# Fitting a nanobody to an acidic, helical site on a DjlA domain protein

How do you cover hydrophobic side chains when they sit among carboxylates that are costly to pull out of water? That is the problem at this mostly helical site on a co-chaperone DjlA N-terminal domain-containing protein from Myxococcia.

Target sequence: MINIRRATIFRLRDRLKETGARPSIVVASGDSVLARAGILPPEEAAAVQSIEPVLEMMFLMMAADGTLSEEERVVIRGAVRELTEGFVRSATINAMLTGYEEHLARDGQEARLDSIVATLGDDAPGAESAFILAAAVAFADEKIEDAENELLDTFAEKAGISEERANQLLDELEQDWKTES

Starting nanobody: QVQLQESGGGLVQAGGSLRLSCAASGHTLLIRGMGWFRQAPGKEREFVGAIVRYDGRTSYADSVKDRFTISRDNAKNTVYLEMNNLKPEDTAVYYCAAMNLLFESWDDEELYNYWGQGTQVTVSS

Predicted starting complex, target first:
Amino acid sequence: MINIRRATIFRLRDRLKETGARPSIVVASGDSVLARAGILPPEEAAAVQSIEPVLEMMFLMMAADGTLSEEERVVIRGAVRELTEGFVRSATINAMLTGYEEHLARDGQEARLDSIVATLGDDAPGAESAFILAAAVAFADEKIEDAENELLDTFAEKAGISEERANQLLDELEQDWKTES
Amino acid sequence: QVQLQESGGGLVQAGGSLRLSCAASGHTLLIRGMGWFRQAPGKEREFVGAIVRYDGRTSYADSVKDRFTISRDNAKNTVYLEMNNLKPEDTAVYYCAAMNLLFESWDDEELYNYWGQGTQVTVSS
């Protein structure tokens, strides 16, 4: 069972609240993972915008064969509800996850990673949030698969997170583990 | 894939010195700790020492603490084990190992995700 520490979740929530405003995602509407979710209330739409690239990164880390188990979906829904203070409904999260599965099958992992980085743009706090959440997922069972290691390393490179900065973020994550022991 | 390659083993006289190297290749961002274990014939593998790659903190088994030194060269993704004042009981196959997350139990071999093939060190009396 993937277990993300509460201190990590709270720190990510604060980082997401500090992320600068991004343009509304109304581009390529037929291709959007939100197309299946229907019309979103304004506060849910805002919360989705803040977490979308972070959630897709979490999806890529967890989807071993390009799909998620129901147990993994439960973990993701719990994390997203905590990160967005409950403003994103389970139905919306499920629609997004289904869309990520379809996009991964269509485009492959590298293309999806490039899409995440493009969406983040110059949003360094957002990129760091995605890195921290992905790392927390990878470390949850104390062993990291080679594929997870490669994916996270590649993301940091593409997102412009230096090795020094990545290690500082990982230090914070390790401290969260020690605090809850 | 992360790969670890040891080198520098051999035969040495008691009281002598030897330097082992361990080069890491592949995606090494999440390799936050590297260490050395050893296994003498007929015995269980035991912890020798470890180093945090990014800041250089070290930990050693009591049996080697004042004789062995671990250092790093991050530009080469390489960790070294400098062994001084060698004794016959140091004879073993020495293994390089790497871990992704730094728990306080650096001597727990189950926390190490990657292992080298081992290099023989033989100390003659």

Numbering is sequential along each chain, with no antibody scheme, and every residue named above 130 is the target's. All structures and outcomes here are computed, and none has been checked by experiment.

## 1. Positions 29, 101, 102 and 113

The first candidate changes L to S at position 29, L to F at 101, L to T at 102 and N to D at 113. It ranks far worse than the starting nanobody, which remains the working design. Originally, L29 in CDR1 lies against target F131, D153, E163 and A166, while CDR3's L101 and L102 meet F139 and E174, respectively. The variant has no reliable placement, so lost hydrophobic contact is only a plausible cause.

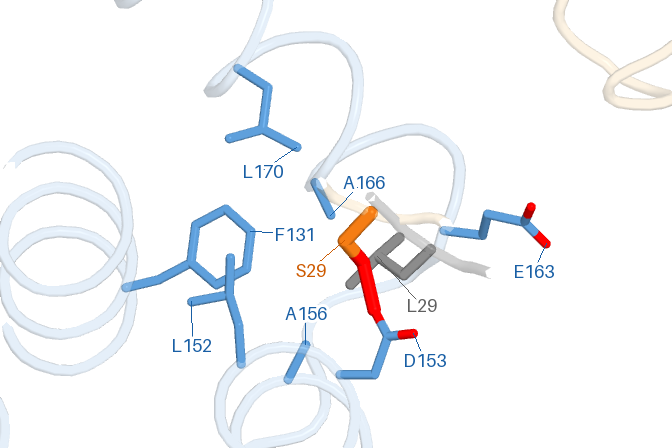
L to S at position 29, with the old side chain gray, the new one orange, and target residues including F131, D153 and A166 blue. Throughout, dashed lines are the polar contacts of just the one model drawn; the text follows the consensus of the predictions, so the two can differ.

## 2. Positions 29, 101, 103 and 113

With L to D at position 29, L to I at 101, F to W at 103 and N to R at 113, predicted affinity is far lower. The working design's F103 rests on target E142, and N113 only grazes K143 and I144. The new contacts are uncertain, but a carboxylate at 29 would probably be unwelcome beside target D153 and E163.

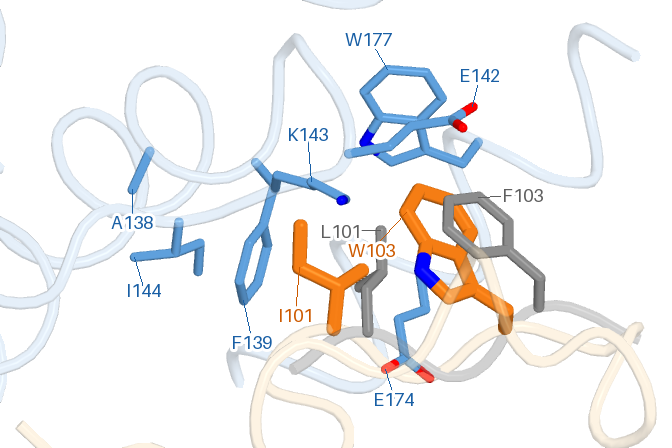
F to W at position 103 and L to I at 101, overlaid on the earlier pose near target F139, E142 and W177.

## 3. Positions 29, 32, 102 and 113

This candidate combines L to S at position 29, R to Y at 32, L to T at 102 and N to D at 113. The modelled interaction gets much weaker. In the working design, CDR1's R32 forms salt bridges with target D171 and E174 and hydrogen-bonds to N167. Tyrosine cannot supply that charge, though with several edits and no dependable pose the blame cannot be assigned.

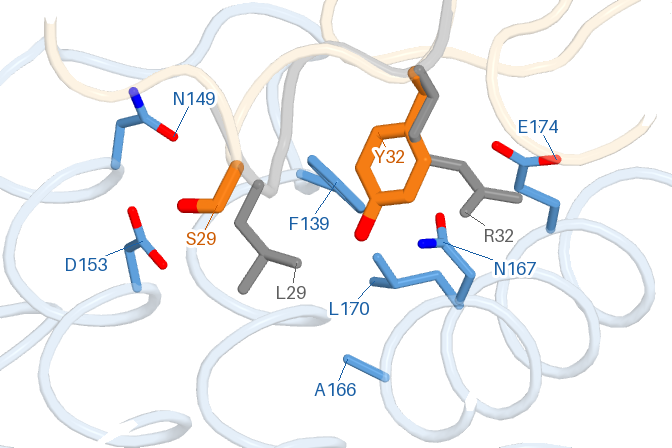
L to S at position 29 and R to Y at 32, overlaid on the earlier pose near target D153, N167 and E174.

## 4. Positions 29 and 103

Changing L to W at position 29 and F to L at 103 has a strongly negative predicted effect. Both positions stay hydrophobic, yet no convincing complex emerges. The indole may be too bulky for leucine's place by target F131 and A166, or the edit beside E142 may contribute.

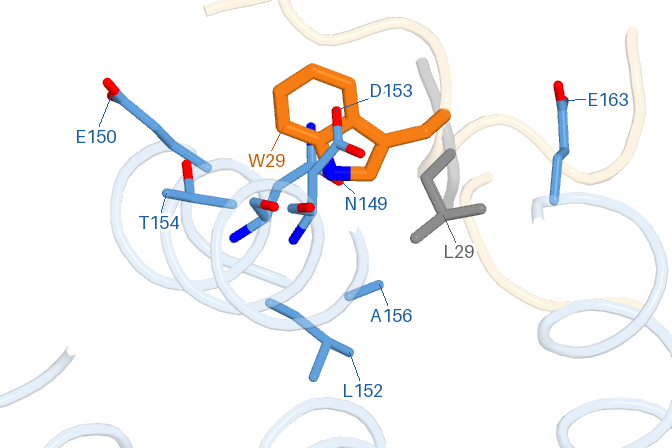
L to W at position 29, overlaid on the earlier pose near target L152, D153 and A156.

## 5. Positions 54 and 111

Here the edits are Y to A at position 54 and L to N at 111. The ranking hardly moves, and neither is kept. In CDR2, alanine still touches target D171 but gives up tyrosine's hydrogen bond to it and the contact with N167. Binder R53 picks up N167 and D55 pairs with target K178, which may compensate. Position 111 has no lasting contact in either form.

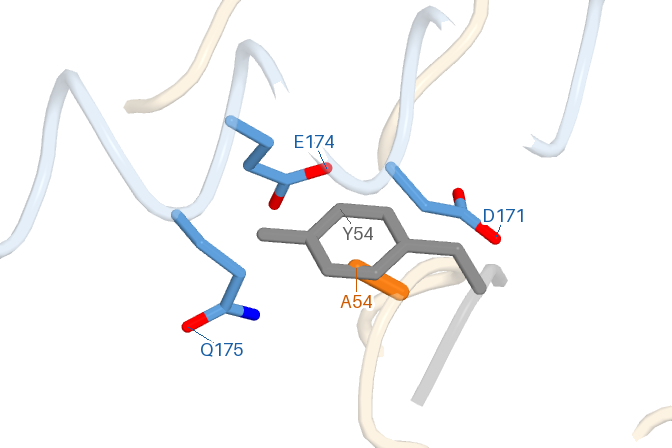
Y to A at position 54, with the old binder overlaid on the new pose near target D171, E174 and Q175.

## 6. Positions 30 and 111

After L to F at position 30 and L to G at 111, predicted affinity is about the same, so the working design stands. L30 in CDR1 nestles among target F139, I144, N149, L152 and L170. Phenylalanine keeps these neighbours and also reaches A135 and A138, while 111 stays off the interface. The patch seems to accept a larger hydrophobe without an evident reward.

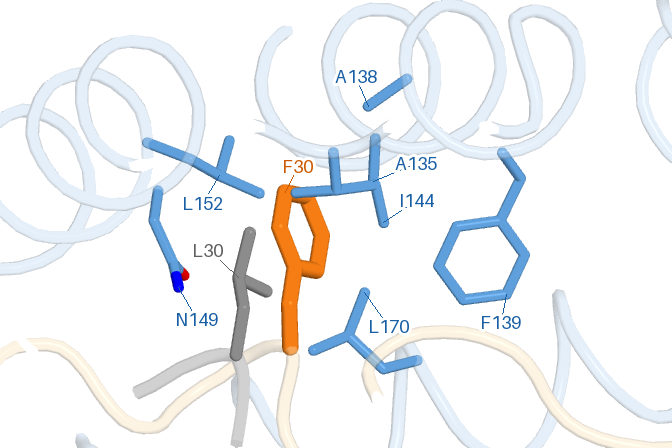
L to F at position 30 among target A135, A138, F139, I144 and L152.

## 7. Positions 29, 54, 100 and 101

This candidate carries L to P at position 29, Y to F at 54, N to V at 100 and L to P at 101. It ranks worse. The original N100 and L101 meet target I144 and F139, and Y54's hydroxyl is available to bond with D171. Prolines could distort CDR1 and CDR3, but the new pose is too uncertain to tell.

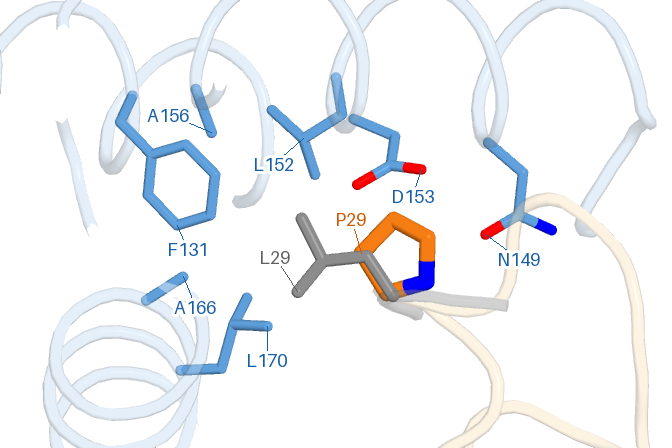
L to P at position 29 near target F131, D153 and A166.

## 8. Positions 30 and 101

Pairing L to S at position 30 with L to F at 101 makes the modelled interaction far weaker. Both leucines lean on target F139 in the working design, and the variant finds no trustworthy fit. Serine is probably too small and polar for the patch around 30, although F101 also appears in the poorly ranked first candidate.

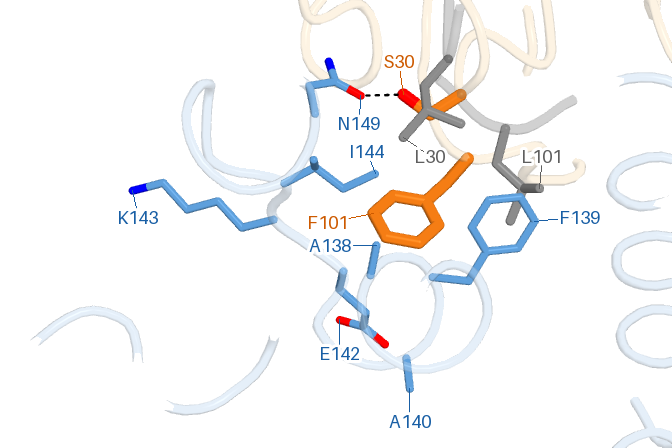
L to S at position 30 and L to F at 101 near target F139, E142 and I144.

## 9. Positions 30 and 101

The edits L to H at position 30 and L to V at 101 lower predicted affinity sharply. The new contacts cannot be read with confidence. Since phenylalanine is tolerated at 30, histidine's polarity beside target I144 and L152 is a likelier problem than its size. The shorter valine may also fail to reach F139.

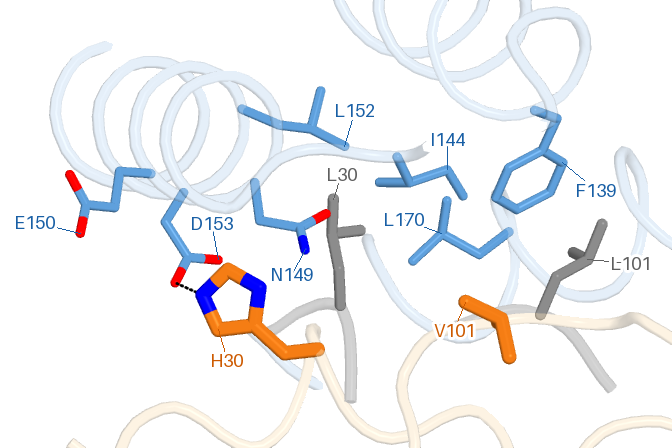
L to H at position 30 and L to V at 101 near target F139, I144 and L152.

## 10. Positions 29, 54, 103 and 114

Next come L to I at position 29, Y to R at 54, F to I at 103 and Y to A at 114. The predicted effect is strongly negative. Alanine cannot reproduce Y114's hydrogen bond to target D146, and the other edits alter side chains facing F131, D171 and E142. Without a reliable pose, their shares remain unknown.

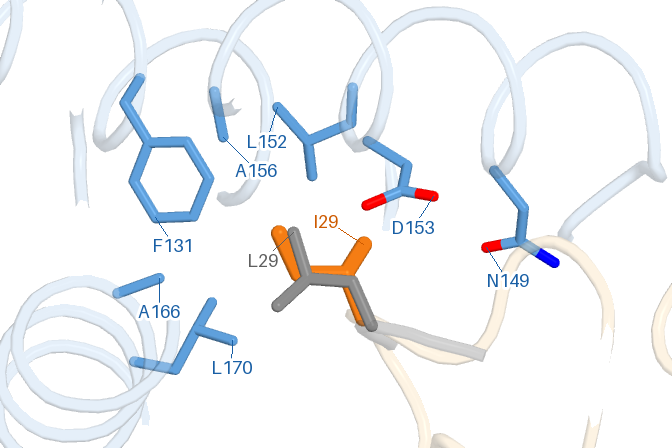
L to I at position 29 near target F131, L152 and A166.

## 11. Positions 52 and 105

With V to K at position 52 and S to D at 105, the candidate ranks better and becomes the working design. V52 in CDR2 has no persistent target contact, whereas lysine reaches E174 to form a salt bridge, despite the like charge of target K178 nearby. Position 105 stays out of contact. The salt bridge is a reasonable explanation, but binder T28 and Y54 also gain hydrogen bonds, to D153 and E163, and neither edit is tested alone.

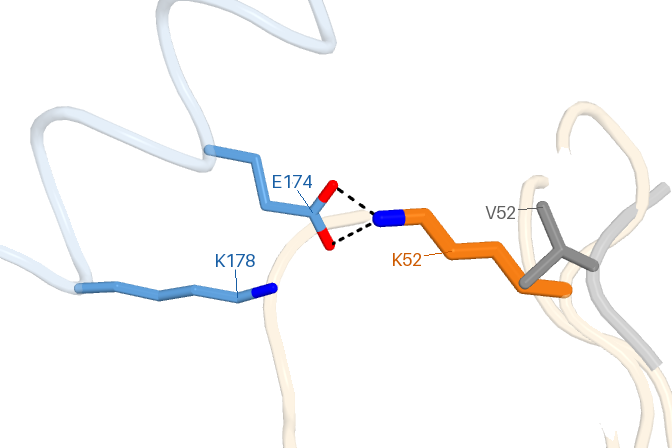
V to K at position 52 beside target E174 and K178.

## 12. Positions 29, 103, 104 and 113

This candidate makes L to I at position 29, F to V at 103, E to D at 104 and N to A at 113. The modelled interaction gets stronger, and all four edits carry forward. I29 keeps target F131 and D153, trading E163 and A166 for L152. In CDR3, V103 leaves E142, and the previously unengaged position 104 now rests against W177 and forms a salt bridge with K178. A113 makes no lasting contact. The new charge pair may help, and isoleucine at 29 now looks an unlikely sole cause of candidate 10's result.

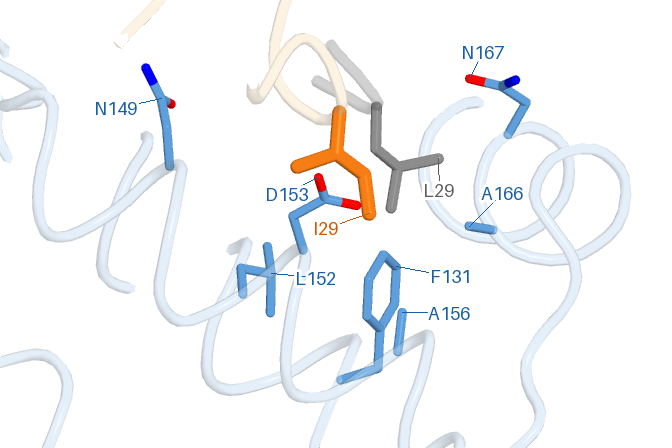
L to I at position 29 beside target F131, L152 and D153.

## 13. Positions 33, 102, 103 and 113

Now the edits are G to V at position 33, L to F at 102, V to G at 103 and A to S at 113. Predicted affinity is higher, and this becomes the working design. F102 retains leucine's contacts with target F139, E174 and W177 and adds L173. Where V103 only brushes W177, G103 makes a backbone hydrogen bond to E174. The ring plausibly fills this hydrophobic surface better while glycine lets the loop settle. Positions 33 and 113 stay off the target, though they could act indirectly.

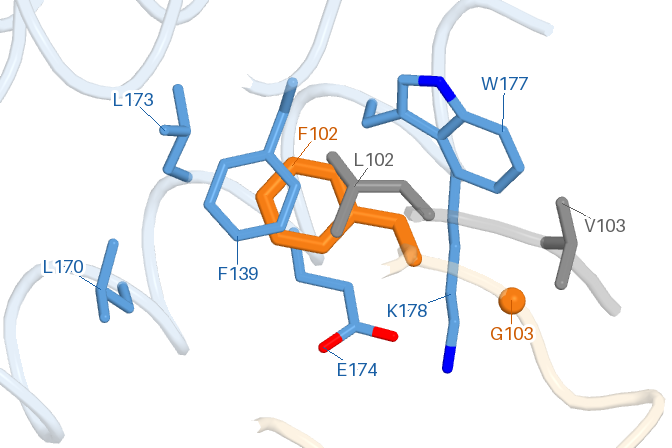
L to F at position 102 and V to G at 103 near target F139, L173, E174 and W177.

## 14. Positions 29, 52, 101 and 103

Combining I to S at position 29, K to V at 52, L to Y at 101 and G to F at 103 gives a candidate that ranks far worse. It removes the hydrophobe facing target F131 and the lysine paired with E174, and enlarges residues next to E142 and E174. Any of these could matter, and there is no credible pose to separate them.

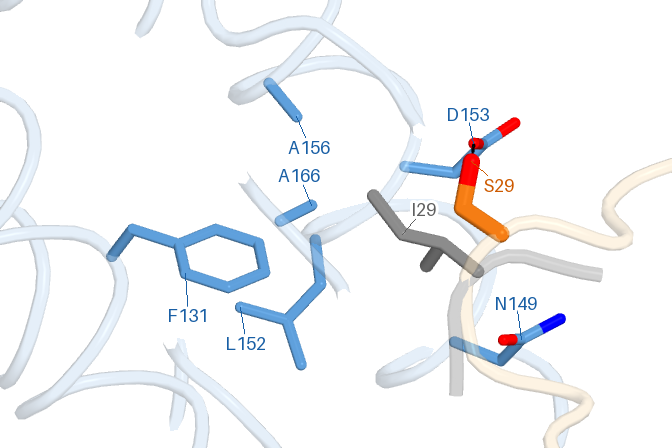
I to S at position 29 near target F131, D153 and A166.

## 15. Positions 30, 32, 54 and 113

For L to I at position 30, R to F at 32, Y to W at 54 and S to A at 113, the predicted effect is heavily negative. I30 touches target F139 and N149 but loses I144, L152 and L170. F32 preserves arginine's packing against F139 and L170 without the salt bridges to D171 and E174. W54 keeps N167 and swaps E164 for D171. Poorer filling at 30 and lost charge at 32 are the likely costs.

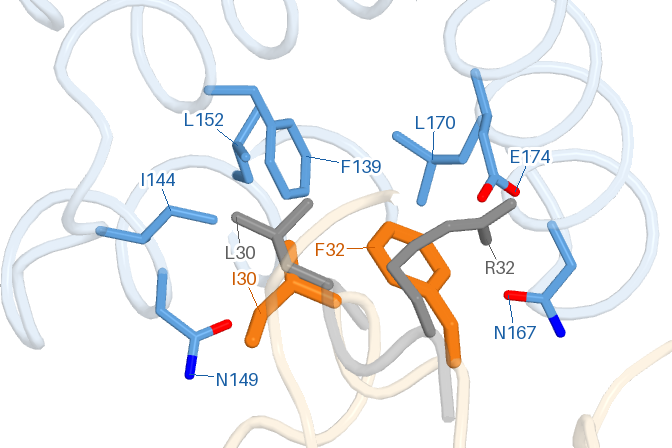
L to I at position 30 and R to F at 32 near target F139, I144, L170 and E174.

## 16. Positions 53 and 102

The edits R to K at position 53 and F to T at 102 leave the modelled interaction much weaker. Lysine maintains arginine's salt bridge to target E163. Threonine, however, loses F139, L173 and W177 and scarcely reaches E174, while binder L30 and R32 also slip off F139. That points toward the missing ring, although the edit is not isolated.

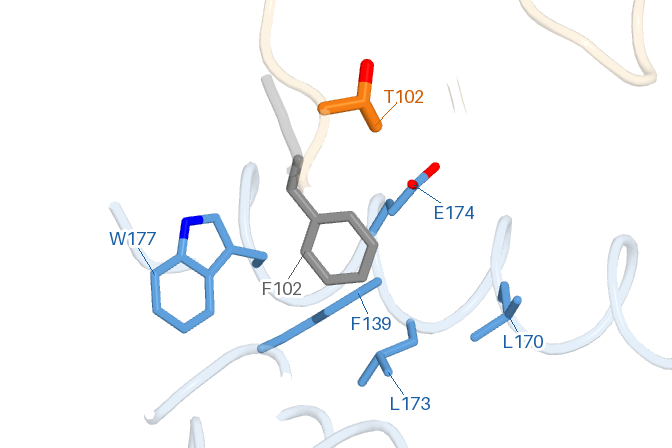
F to T at position 102 near target F139, L173 and W177.

## 17. Positions 27, 54, 102 and 103

This candidate has H to L at position 27, Y to V at 54, F to W at 102 and G to A at 103. Predicted affinity is much lower. In CDR1, L27 keeps the backbone hydrogen bond to target N149 but loses histidine's bond to D153. A103 lacks glycine's bond to E174, and V54 shifts from E164 toward D171. W102 touches the same residues as phenylalanine, so the lost hydrogen bonds are the more visible explanation, though crowding is possible.

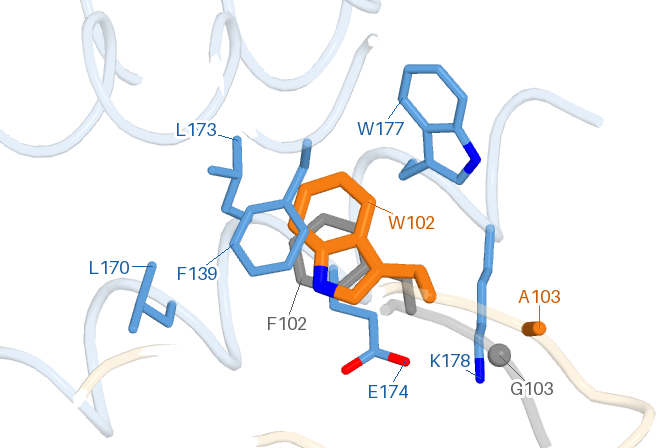
F to W at position 102 and G to A at 103 near target F139, E174 and W177.

## 18. Positions 32 and 102

With R to N at position 32 and F to L at 102, the candidate ranks far worse. Short, neutral asparagine only skims target F139 and E174, giving up the salt bridges to D171 and E174. Leucine keeps F139, E174 and W177 but loses L173. Since earlier working designs carry L102, arginine's loss is probably the larger cost.

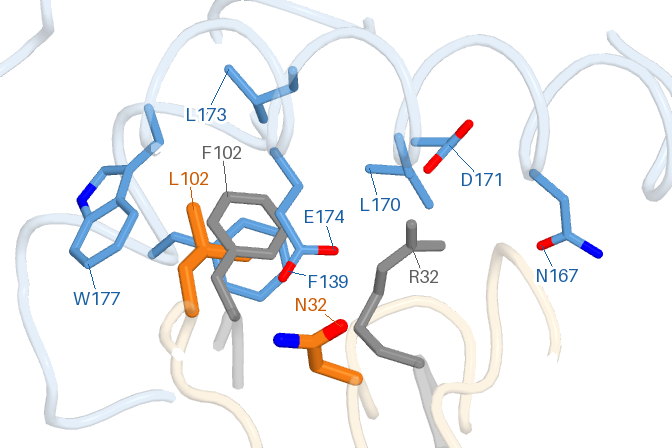
F to L at position 102 and R to N at 32 near target F139, D171, L173 and E174.

## The resulting design

Candidate 13 is the best overall and ranks far better than the start, with a confidently modelled interface. Its accumulated edits are I29, V33, K52, F102, G103, D104, D105 and S113.

Final sequence: QVQLQESGGGLVQAGGSLRLSCAASGHTILIRVMGWFRQAPGKEREFVGAIKRYDGRTSYADSVKDRFTISRDNAKNTVYLEMNNLKPEDTAVYYCAAMNLFGDDWDDEELYSYWGQGTQVTVSS

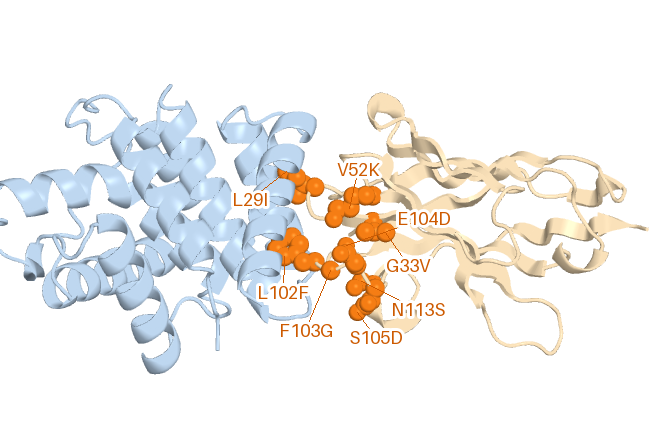
The final complex, with the target pale blue, the binder pale orange and side chains that differ from the start as orange spheres.

## What this target wants

The predictions favor hydrophobic anchors bordered by matching charges. In CDR1, that means leucine or isoleucine at 29 against target F131, and leucine or phenylalanine at 30 against F139, I144, L152 and L170. In CDR3, they favor phenylalanine at 102 against F139, L173 and W177, with glycine beside it bonding through the backbone to E174.

Around these anchors, the preferred binder answers target D171 and E174 with R32, E174 with K52, E163 with R53, and K178 with D104. It also keeps hydrogen bonds from H27 to target D153 and from Y114 to D146. Positions 54 and 111 look more forgiving, at least in the starting design.

Because edits always come in groups, the cautions are inferences. Avoid polar residues at 29, 30 and 102, proline or tryptophan at 29, a neutral residue at 32, and replacing G103 once F102 is in place.